Fitting a nanobody to an ABM domain-containing protein from Hoyosella

This site poses a problem of mixed chemistry. Its helices and loops place nonpolar side chains beside charged ones and exposed backbone groups, so a binder must cover the greasy parts without leaving polar atoms stranded. The target is an ABM domain-containing protein from Hoyosella, and the binder is a 117-residue nanobody.

Target sequence: MVVTVLEGIVPIDKWDEFTANYKAVTSAKLPPEMIETYLVHGTTNLSSWRILTYWHSREALEEYRRSVDTPGGILLFRSVGVEPRLTIFDVAGHASNAEQGSMA

Starting nanobody: DVQLVESGGGVVQPGGSLRLSCVASGYTSIFPIVGWYRQAPGKEREKVAHINLMGSTEYADSAKGRFTISRDESKNTVYLQMNSLRPEDTAAYYCRAELTSGKLEYWGQGTLVTVSS

In silico complex, binder last:
Amino acid sequence: MVVTVLEGIVPIDKWDEFTANYKAVTSAKLPPEMIETYLVHGTTNLSSWRILTYWHSREALEEYRRSVDTPGGILLFRSVGVEPRLTIFDVAGHASNAEQGSMA
Amino acid sequence: DVQLVESGGGVVQPGGSLRLSCVASGYTSIFPIVGWYRQAPGKEREKVAHINLMGSTEYADSAKGRFTISRDESKNTVYLQMNSLRPEDTAAYYCRAELTSGKLEYWGQGTLVTVSS
Repeated sequence: MVVTVLEGIVPIDKWDEFTANYKAVTSAKLPPEMIETYLVHGTTNLSSWRILTYWHSREALEEYRRSVDTPGGILLFRSVGVEPRLTIFDVAGHASNAEQGSMA
Repeated sequence: DVQLVESGGGVVQPGGSLRLSCVASGYTSIFPIVGWYRQAPGKEREKVAHINLMGSTEYADSAKGRFTISRDESKNTVYLQMNSLRPEDTAAYYCRAELTSGKLEYWGQGTLVTVSS
């Protein structure tokens, strides 16, 4: 599992447009290489925005990148005039509040 | 100041092919969702195909297997490749770009496709 973090400074007059664009694109079926995605912004610096995307594997991320000219998260930032910075993380561990089967 | 310009329409025999192009320009040429619609004389305008920024596509049942929508982000262009054309595909074809979850939408002037038997 891999996480990509796209980060950019979005001016206040573009916050609503950026959010709406993200929602419009992610309300459709996500590419099968993706597990999930989040749009977040800072609580102190409200103009600092991030798109976090979880991918099944490094291979899945690379397959998606080959299937498109430019990844959709980058295009979402560019749709409001922002060039994002990308950081990639390997997931070393995770936990969730998923329903657990009984191990009796 | 957004403009959408369609091209590639024309007259073709049944079974033929056409490729429609939609070039976007203006303050932004990057749209979350871009699609093709068509309107035959005396009928309502209907969706044909959509593509979003992540590369996800959707097709109307009448288009599946025959039409392909694609995007070239470097040229701000969305294509509709139409194969195995039928007389029923005769219509004005319109490009539509959506911004802000459909609160802002832009339409081209249309390009005519005629499939004559």

Both chains are numbered sequentially, with no antibody numbering scheme. All structures and outcomes here are computed, and real binding could differ.

In the starting model, the binder's CDR2 loop rests L53 and M54 against the target around V25, while its N52 and S56 hydrogen-bond to the backbone of target V25 and K29. CDR1 meets target N21, R78 and S79, and CDR3 meets target A20 and N21. The binder's framework residues D72 and E73 lie near the like-charged target D69.

Substitutions are always in the binder. Each mutant is made from, and compared with, the parent sequence, meaning the best design so far.

Q: What does L53I do in CDR2?

A: It is inferior by the score. The parent's leucine packs against target V25, L75 and L76, whereas the mutant yields no dependable model of the complex. Isoleucine is just as nonpolar but branches closer to the backbone, which may matter in this starting background.

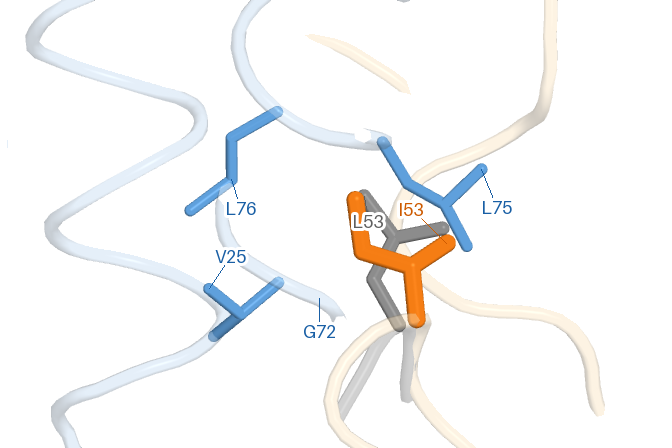
L53I near target V25, G72, L75 and L76, with the old side chain gray, the new one orange and target residues blue. Dashes in these pictures mark polar contacts in a single prediction; the description keeps to bonds found in a majority of the models.

Q: How does M54I/S56W fare?

A: The pair is predicted to be damaging. Binder M54 lies against target V25, T26, P31 and M34, with a backbone hydrogen bond to target Y64, and binder S56 bonds to the backbone of target K29. The mutant cannot be placed reliably. Either losing the flexible methionine or replacing a small hydroxyl with a bulky ring could be responsible.

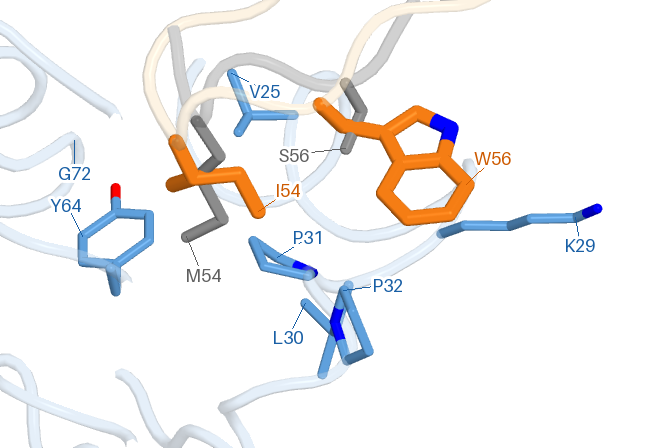
M54I/S56W with target V25, K29, P31 and Y64.

Q: What follows from T28Y in CDR1?

A: This mutant is inferior by the score. The threonine only grazes target S79, and with tyrosine the binder's placement is uncertain. So faint a contact does not explain the result.

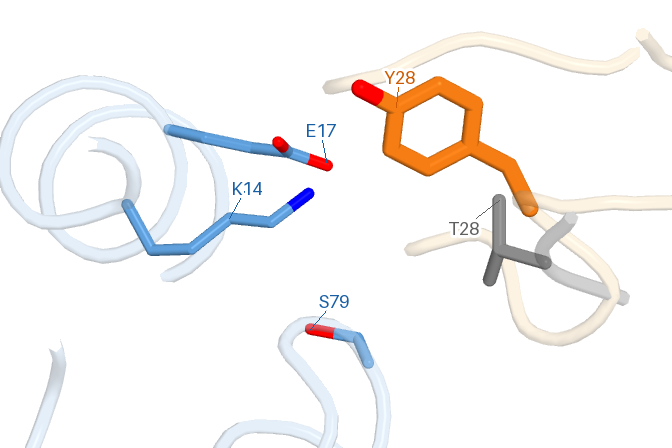
T28Y, laid onto the earlier design's pose, with target K14, E17 and S79.

Q: What is the effect of L53D/T100N?

A: It is predicted to be damaging, and no trustworthy pose emerges. In the parent, binder T100 rests on target A20 and makes a backbone hydrogen bond to target N21. Aspartate at 53 would bring a charge to target V25, L75 and L76, a plausible cost, though the two substitutions are not separated.

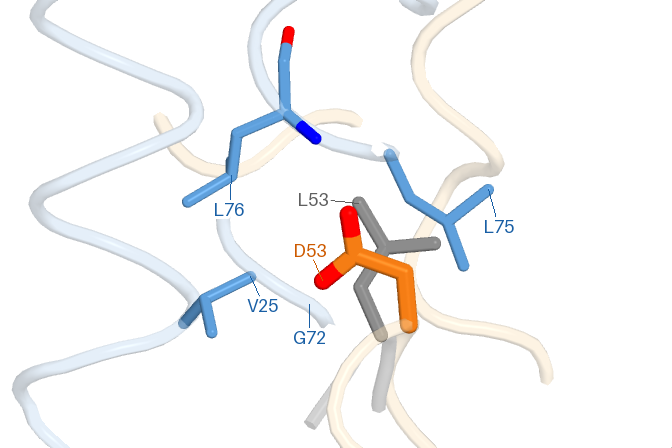
L53D, laid onto the earlier design's pose, with target V25, G72, L75 and L76.

Q: And L99F, in CDR3?

A: By the score it is inferior. The leucine brushes target E17 and N21, and the phenylalanine mutant has no well-defined pose. These polar neighbors offer a ring little obvious benefit, but the cause is unclear.

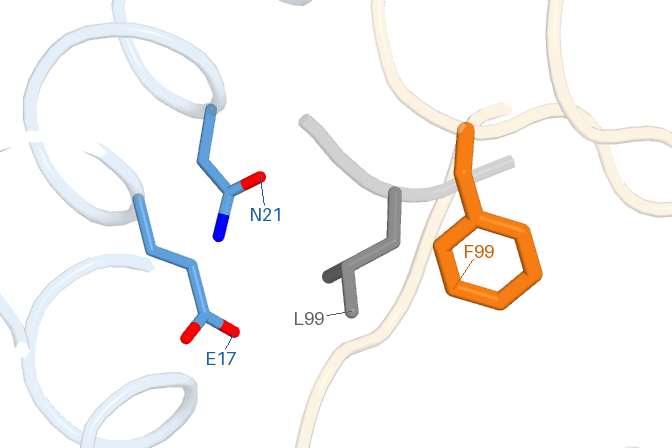
L99F beside target E17 and N21.

Q: What happens with I33K/M54Y?

A: The combination is predicted to be damaging. It puts a charge where binder I33 skims target A24, and a rigid ring where binder M54 fits among target V25, T26, P31 and M34. With no credible pose, neither substitution can be singled out.

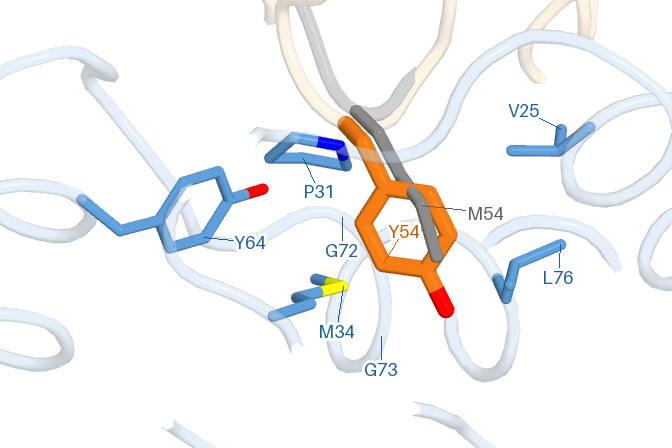
M54Y with target V25, P31, M34, Y64 and L76.

Q: What does P32L do in CDR1?

A: It is superior by the score and becomes the parent sequence. Proline packs only on target N21, while leucine also reaches target V25. Elsewhere, binder L53 gains contact with target G72, and binder E73 settles against target D69. The longer nonpolar side chain probably extends the patch that CDR2 already covers around target V25.

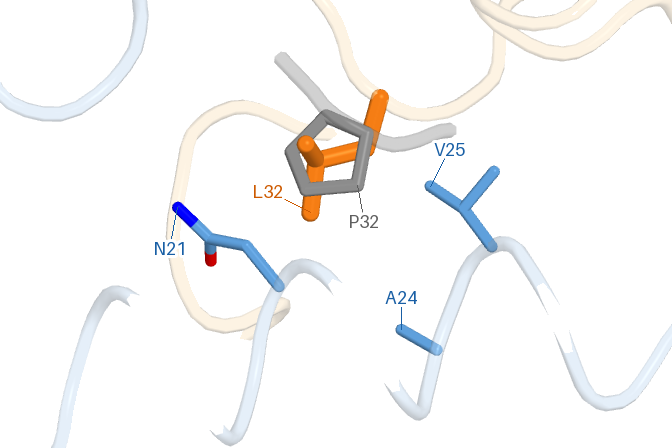
P32L with target N21, A24 and V25.

Q: How does S101R compare with this parent?

A: It is inferior by the score. The serine now only brushes target N21. Arginine packs on target A24 instead, and binder M54 picks up target G72, so added contact does not ensure a gain. A long, charged side chain may be a poor partner for that alanine.

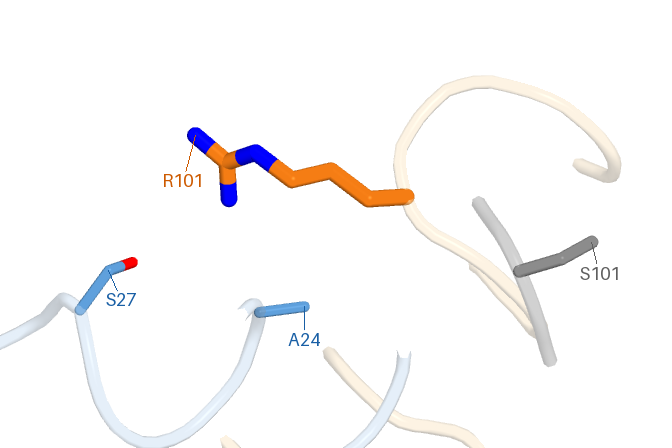
S101R with target A24 and S27, the old binder laid onto the new pose.

Q: What comes of T100R/S101G?

A: The pair is predicted to be advantageous, and both substitutions are carried forward. Binder T100, which in this parent packs on target S79, gives way to an arginine that lightly touches target E17 and N21. Binder G101 forms a backbone hydrogen bond to target N21. Glycine may let the loop approach the helix, and arginine may suit the nearby acid, but their shares are unknown.

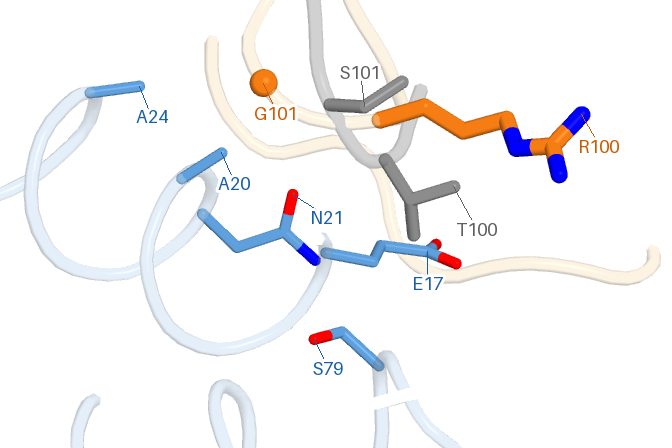
T100R/S101G with target E17, A20, N21, A24 and S79.

Q: What about G101L?

A: It is far inferior by the score. The glycine's backbone hydrogen bond to target N21 is replaced by leucine packing on target A24, while binder E73 gains contact with target L75. Arginine at 101 also leaned on that alanine and lost ground, suggesting that bulk here, charged or not, keeps the loop from its preferred position.

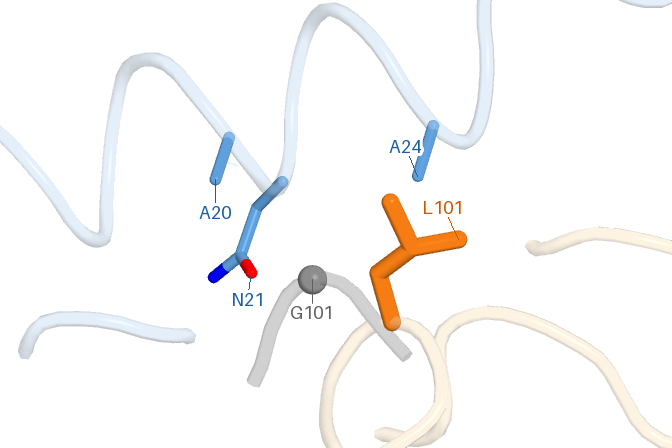
G101L with target A20, N21 and A24.

Q: How does S29T/L53I perform?

A: It is predicted to be tolerated, scoring about level with the parent sequence, which is retained. Neither residue at binder position 29 holds a steady target contact. Binder I53 keeps target V25, L75 and L76 but lets go of G72. The earlier cost of L53I therefore seems to depend on the surrounding sequence.

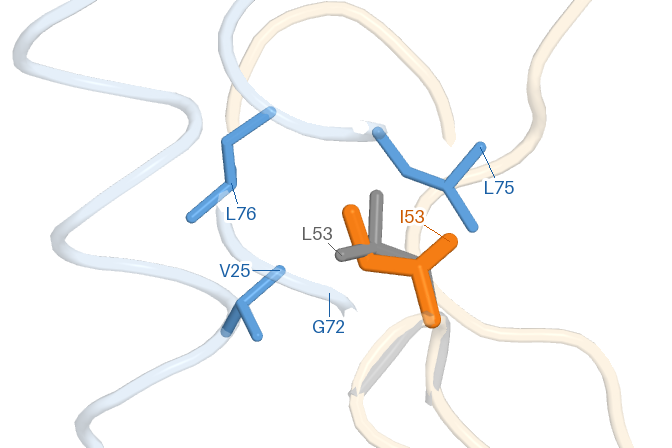
L53I with target V25, G72, L75 and L76.

Q: What is the result of L32K/S56A?

A: It is predicted to be severely damaging, with no reliable pose. Lysine brings a charge where binder L32 packs on target N21 and V25, and alanine lacks the hydroxyl with which binder S56 bonds to the backbone of target K29. Both could contribute.

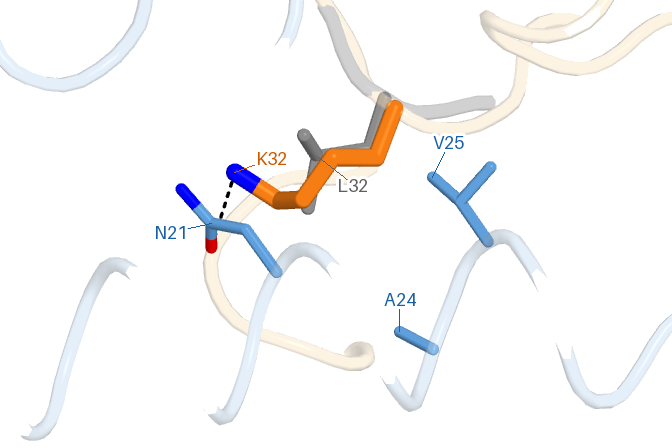
L32K with target N21, A24 and V25.

Q: What does S29T/F31P/L99Y do?

A: This mutant is superior by the score and takes over as the parent sequence. Binder T29 now packs on target S79, although binder I30 loses target R78. Binder positions 31 and 99 have no steady target contact before or after. Proline may reshape CDR1 so that the threonine reaches the target, as it does not in S29T/L53I, but no substitution can take sole credit.

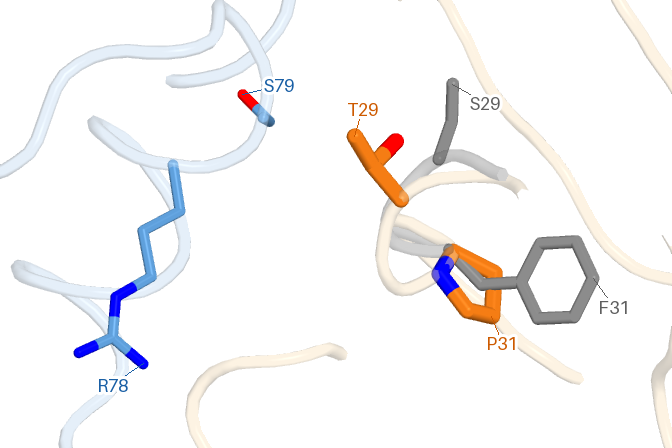
S29T/F31P with target R78 and S79.

Q: How does I33V/G55E fare?

A: It is inferior by the score. Valine gives up the isoleucine's faint touch on target A24. Glutamate grazes target S67 as well as V68, which the glycine already skims. More tellingly, binder M54 loses both its packing on target P31 and its backbone hydrogen bond to target Y64. Replacing the adjacent glycine may distort the CDR2 turn, though I33V could also play a part.

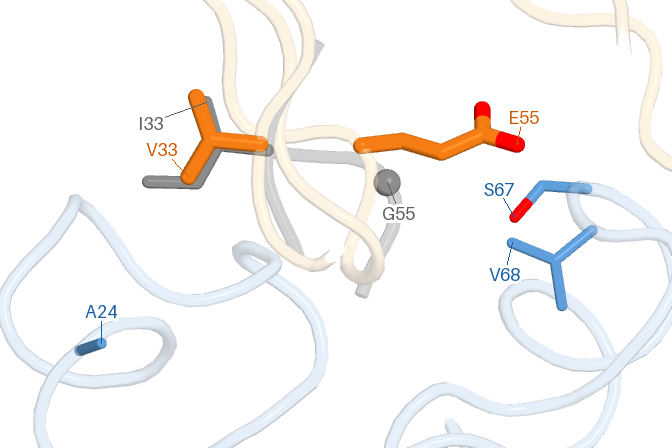
I33V/G55E with target A24, S67 and V68.

Q: What happens with L32W/R100L?

A: The prediction is that it is highly damaging, and the pose becomes uncertain. Tryptophan may be too large for the leucine's place against target N21 and V25. The mutant also removes the positive charge of binder R100, which lies lightly against target E17 and N21.

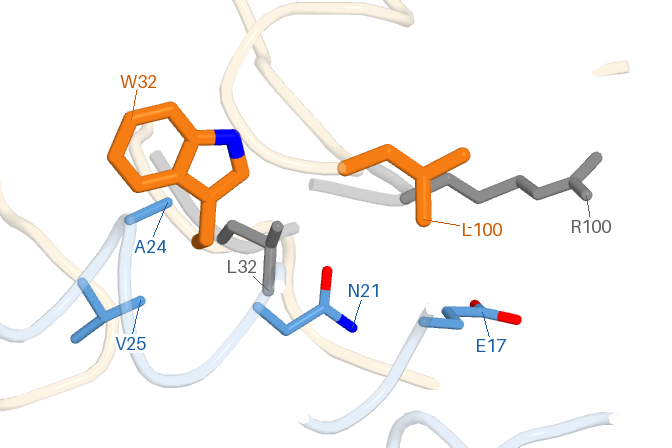
L32W/R100L with target E17, N21, A24 and V25.

Q: And L32I/S56A?

A: By the score it is inferior. Binder I32 keeps target N21 but no longer reaches V25, and binder A56 merely brushes target K29 where serine made a hydrogen bond. New packing of binder E73 on target L75 apparently does not make up for these losses.

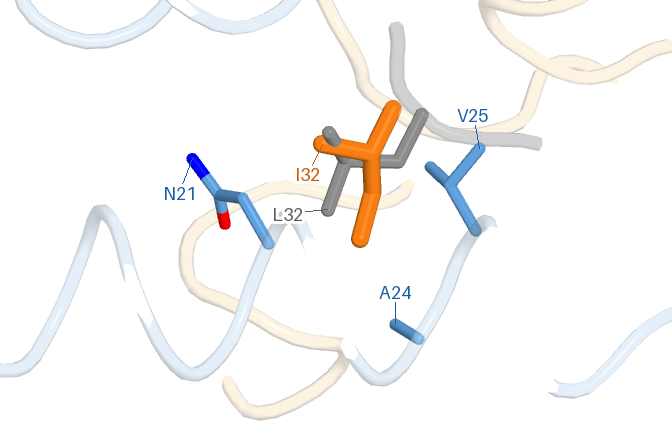
L32I with target N21, A24 and V25.

Q: What does L32F do on its own?

A: It is far inferior by the score. Leucine's packing on target N21 and V25 gives way to a complex that cannot be modelled with confidence. Since phenylalanine is also nonpolar, this single substitution points to size and shape as requirements at position 32.

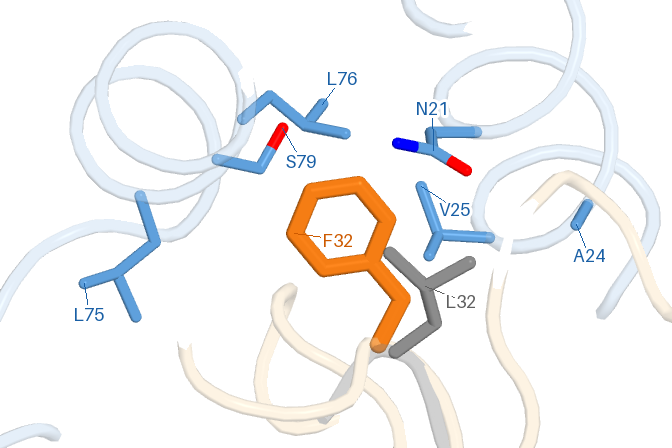
L32F with target N21, A24, V25, L75, L76 and S79.

Q: What is the effect of L32D/L53I?

A: It is predicted to be strongly damaging. Binder D32 still meets target N21 and V25, and binder I53 still meets target V25, L75 and L76. Binder E73 gains a hydrogen bond to the backbone of target T70, but binder G101 loses its bond to target N21. Because L53I is tolerated in one earlier mutant, the likelier cause is a carboxylate pressed against valine, where shedding water is costly.

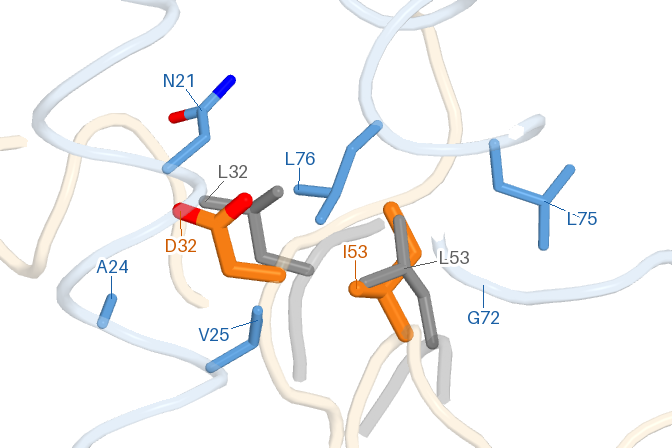
L32D/L53I with target N21, A24, V25, L75 and L76.

Q: What comes of T29H/L53S/M54Y?

A: It is far inferior by the score. Binder H29 trades packing on target S79 for a hydrogen bond to the backbone of target R78. Binder S53 retains only target L75, leaving V25 and L76. Binder Y54 keeps target V25, P31, G72 and the backbone bond to Y64, drops T26, and adds M34, G73 and L76. The ring's wider reach may not repay the lost leucine, though the three effects cannot be disentangled.

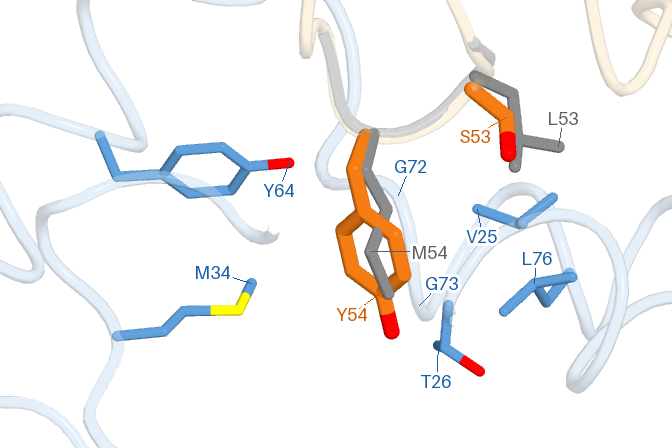
L53S/M54Y with target V25, T26, M34, Y64, G72 and L76.

The best design overall is the S29T/F31P/L99Y mutant, which carries S29T/F31P/P32L/L99Y/T100R/S101G relative to the start. It is far superior to the starting nanobody by the score, and its interface is predicted with confidence.

Final sequence: DVQLVESGGGVVQPGGSLRLSCVASGYTTIPLIVGWYRQAPGKEREKVAHINLMGSTEYADSAKGRFTISRDESKNTVYLQMNSLRPEDTAAYYCRAEYRGGKLEYWGQGTLVTVSS

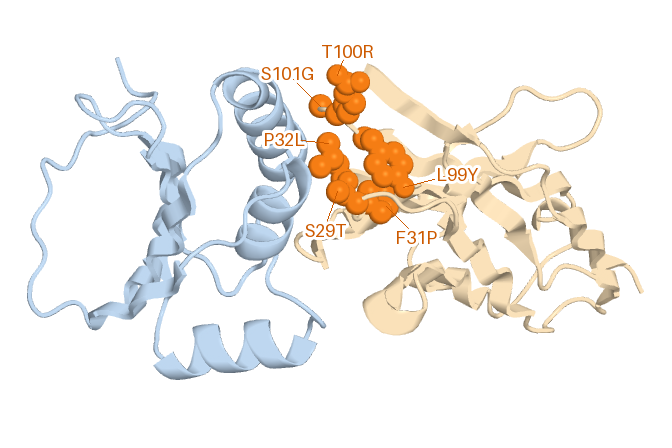
The whole final complex, with the target pale blue, the binder pale orange and side chains that differ from the start as orange spheres.

The predictions favor a binder that surrounds target V25 with medium-sized nonpolar side chains. Leucine at binder position 32 bridges target N21 and V25. Leucine at 53 covers target V25, L75 and L76, with isoleucine acceptable in some backgrounds. Methionine at 54 spans target V25, T26, P31 and G72, and no mutant replacing it does as well.

Around that core, the models favor small polar groups and backbone hydrogen bonds. Binder N52 and S56 bond to the backbone of target V25 and K29, while the backbones of binder M54 and G101 bond to target Y64 and N21. At the edges, binder T29 and I30 rest on target S79 and L75, and binder E73 bonds to target D69 and T70. Binder D72 remains near the like-charged target D69, and no mutant tests its replacement.

The predictions argue against an aromatic ring at binder position 32 and bulk at 101. On the weaker evidence of combined substitutions, they also disfavor charge at 32, polar side chains at 53, and replacing G55 or S56.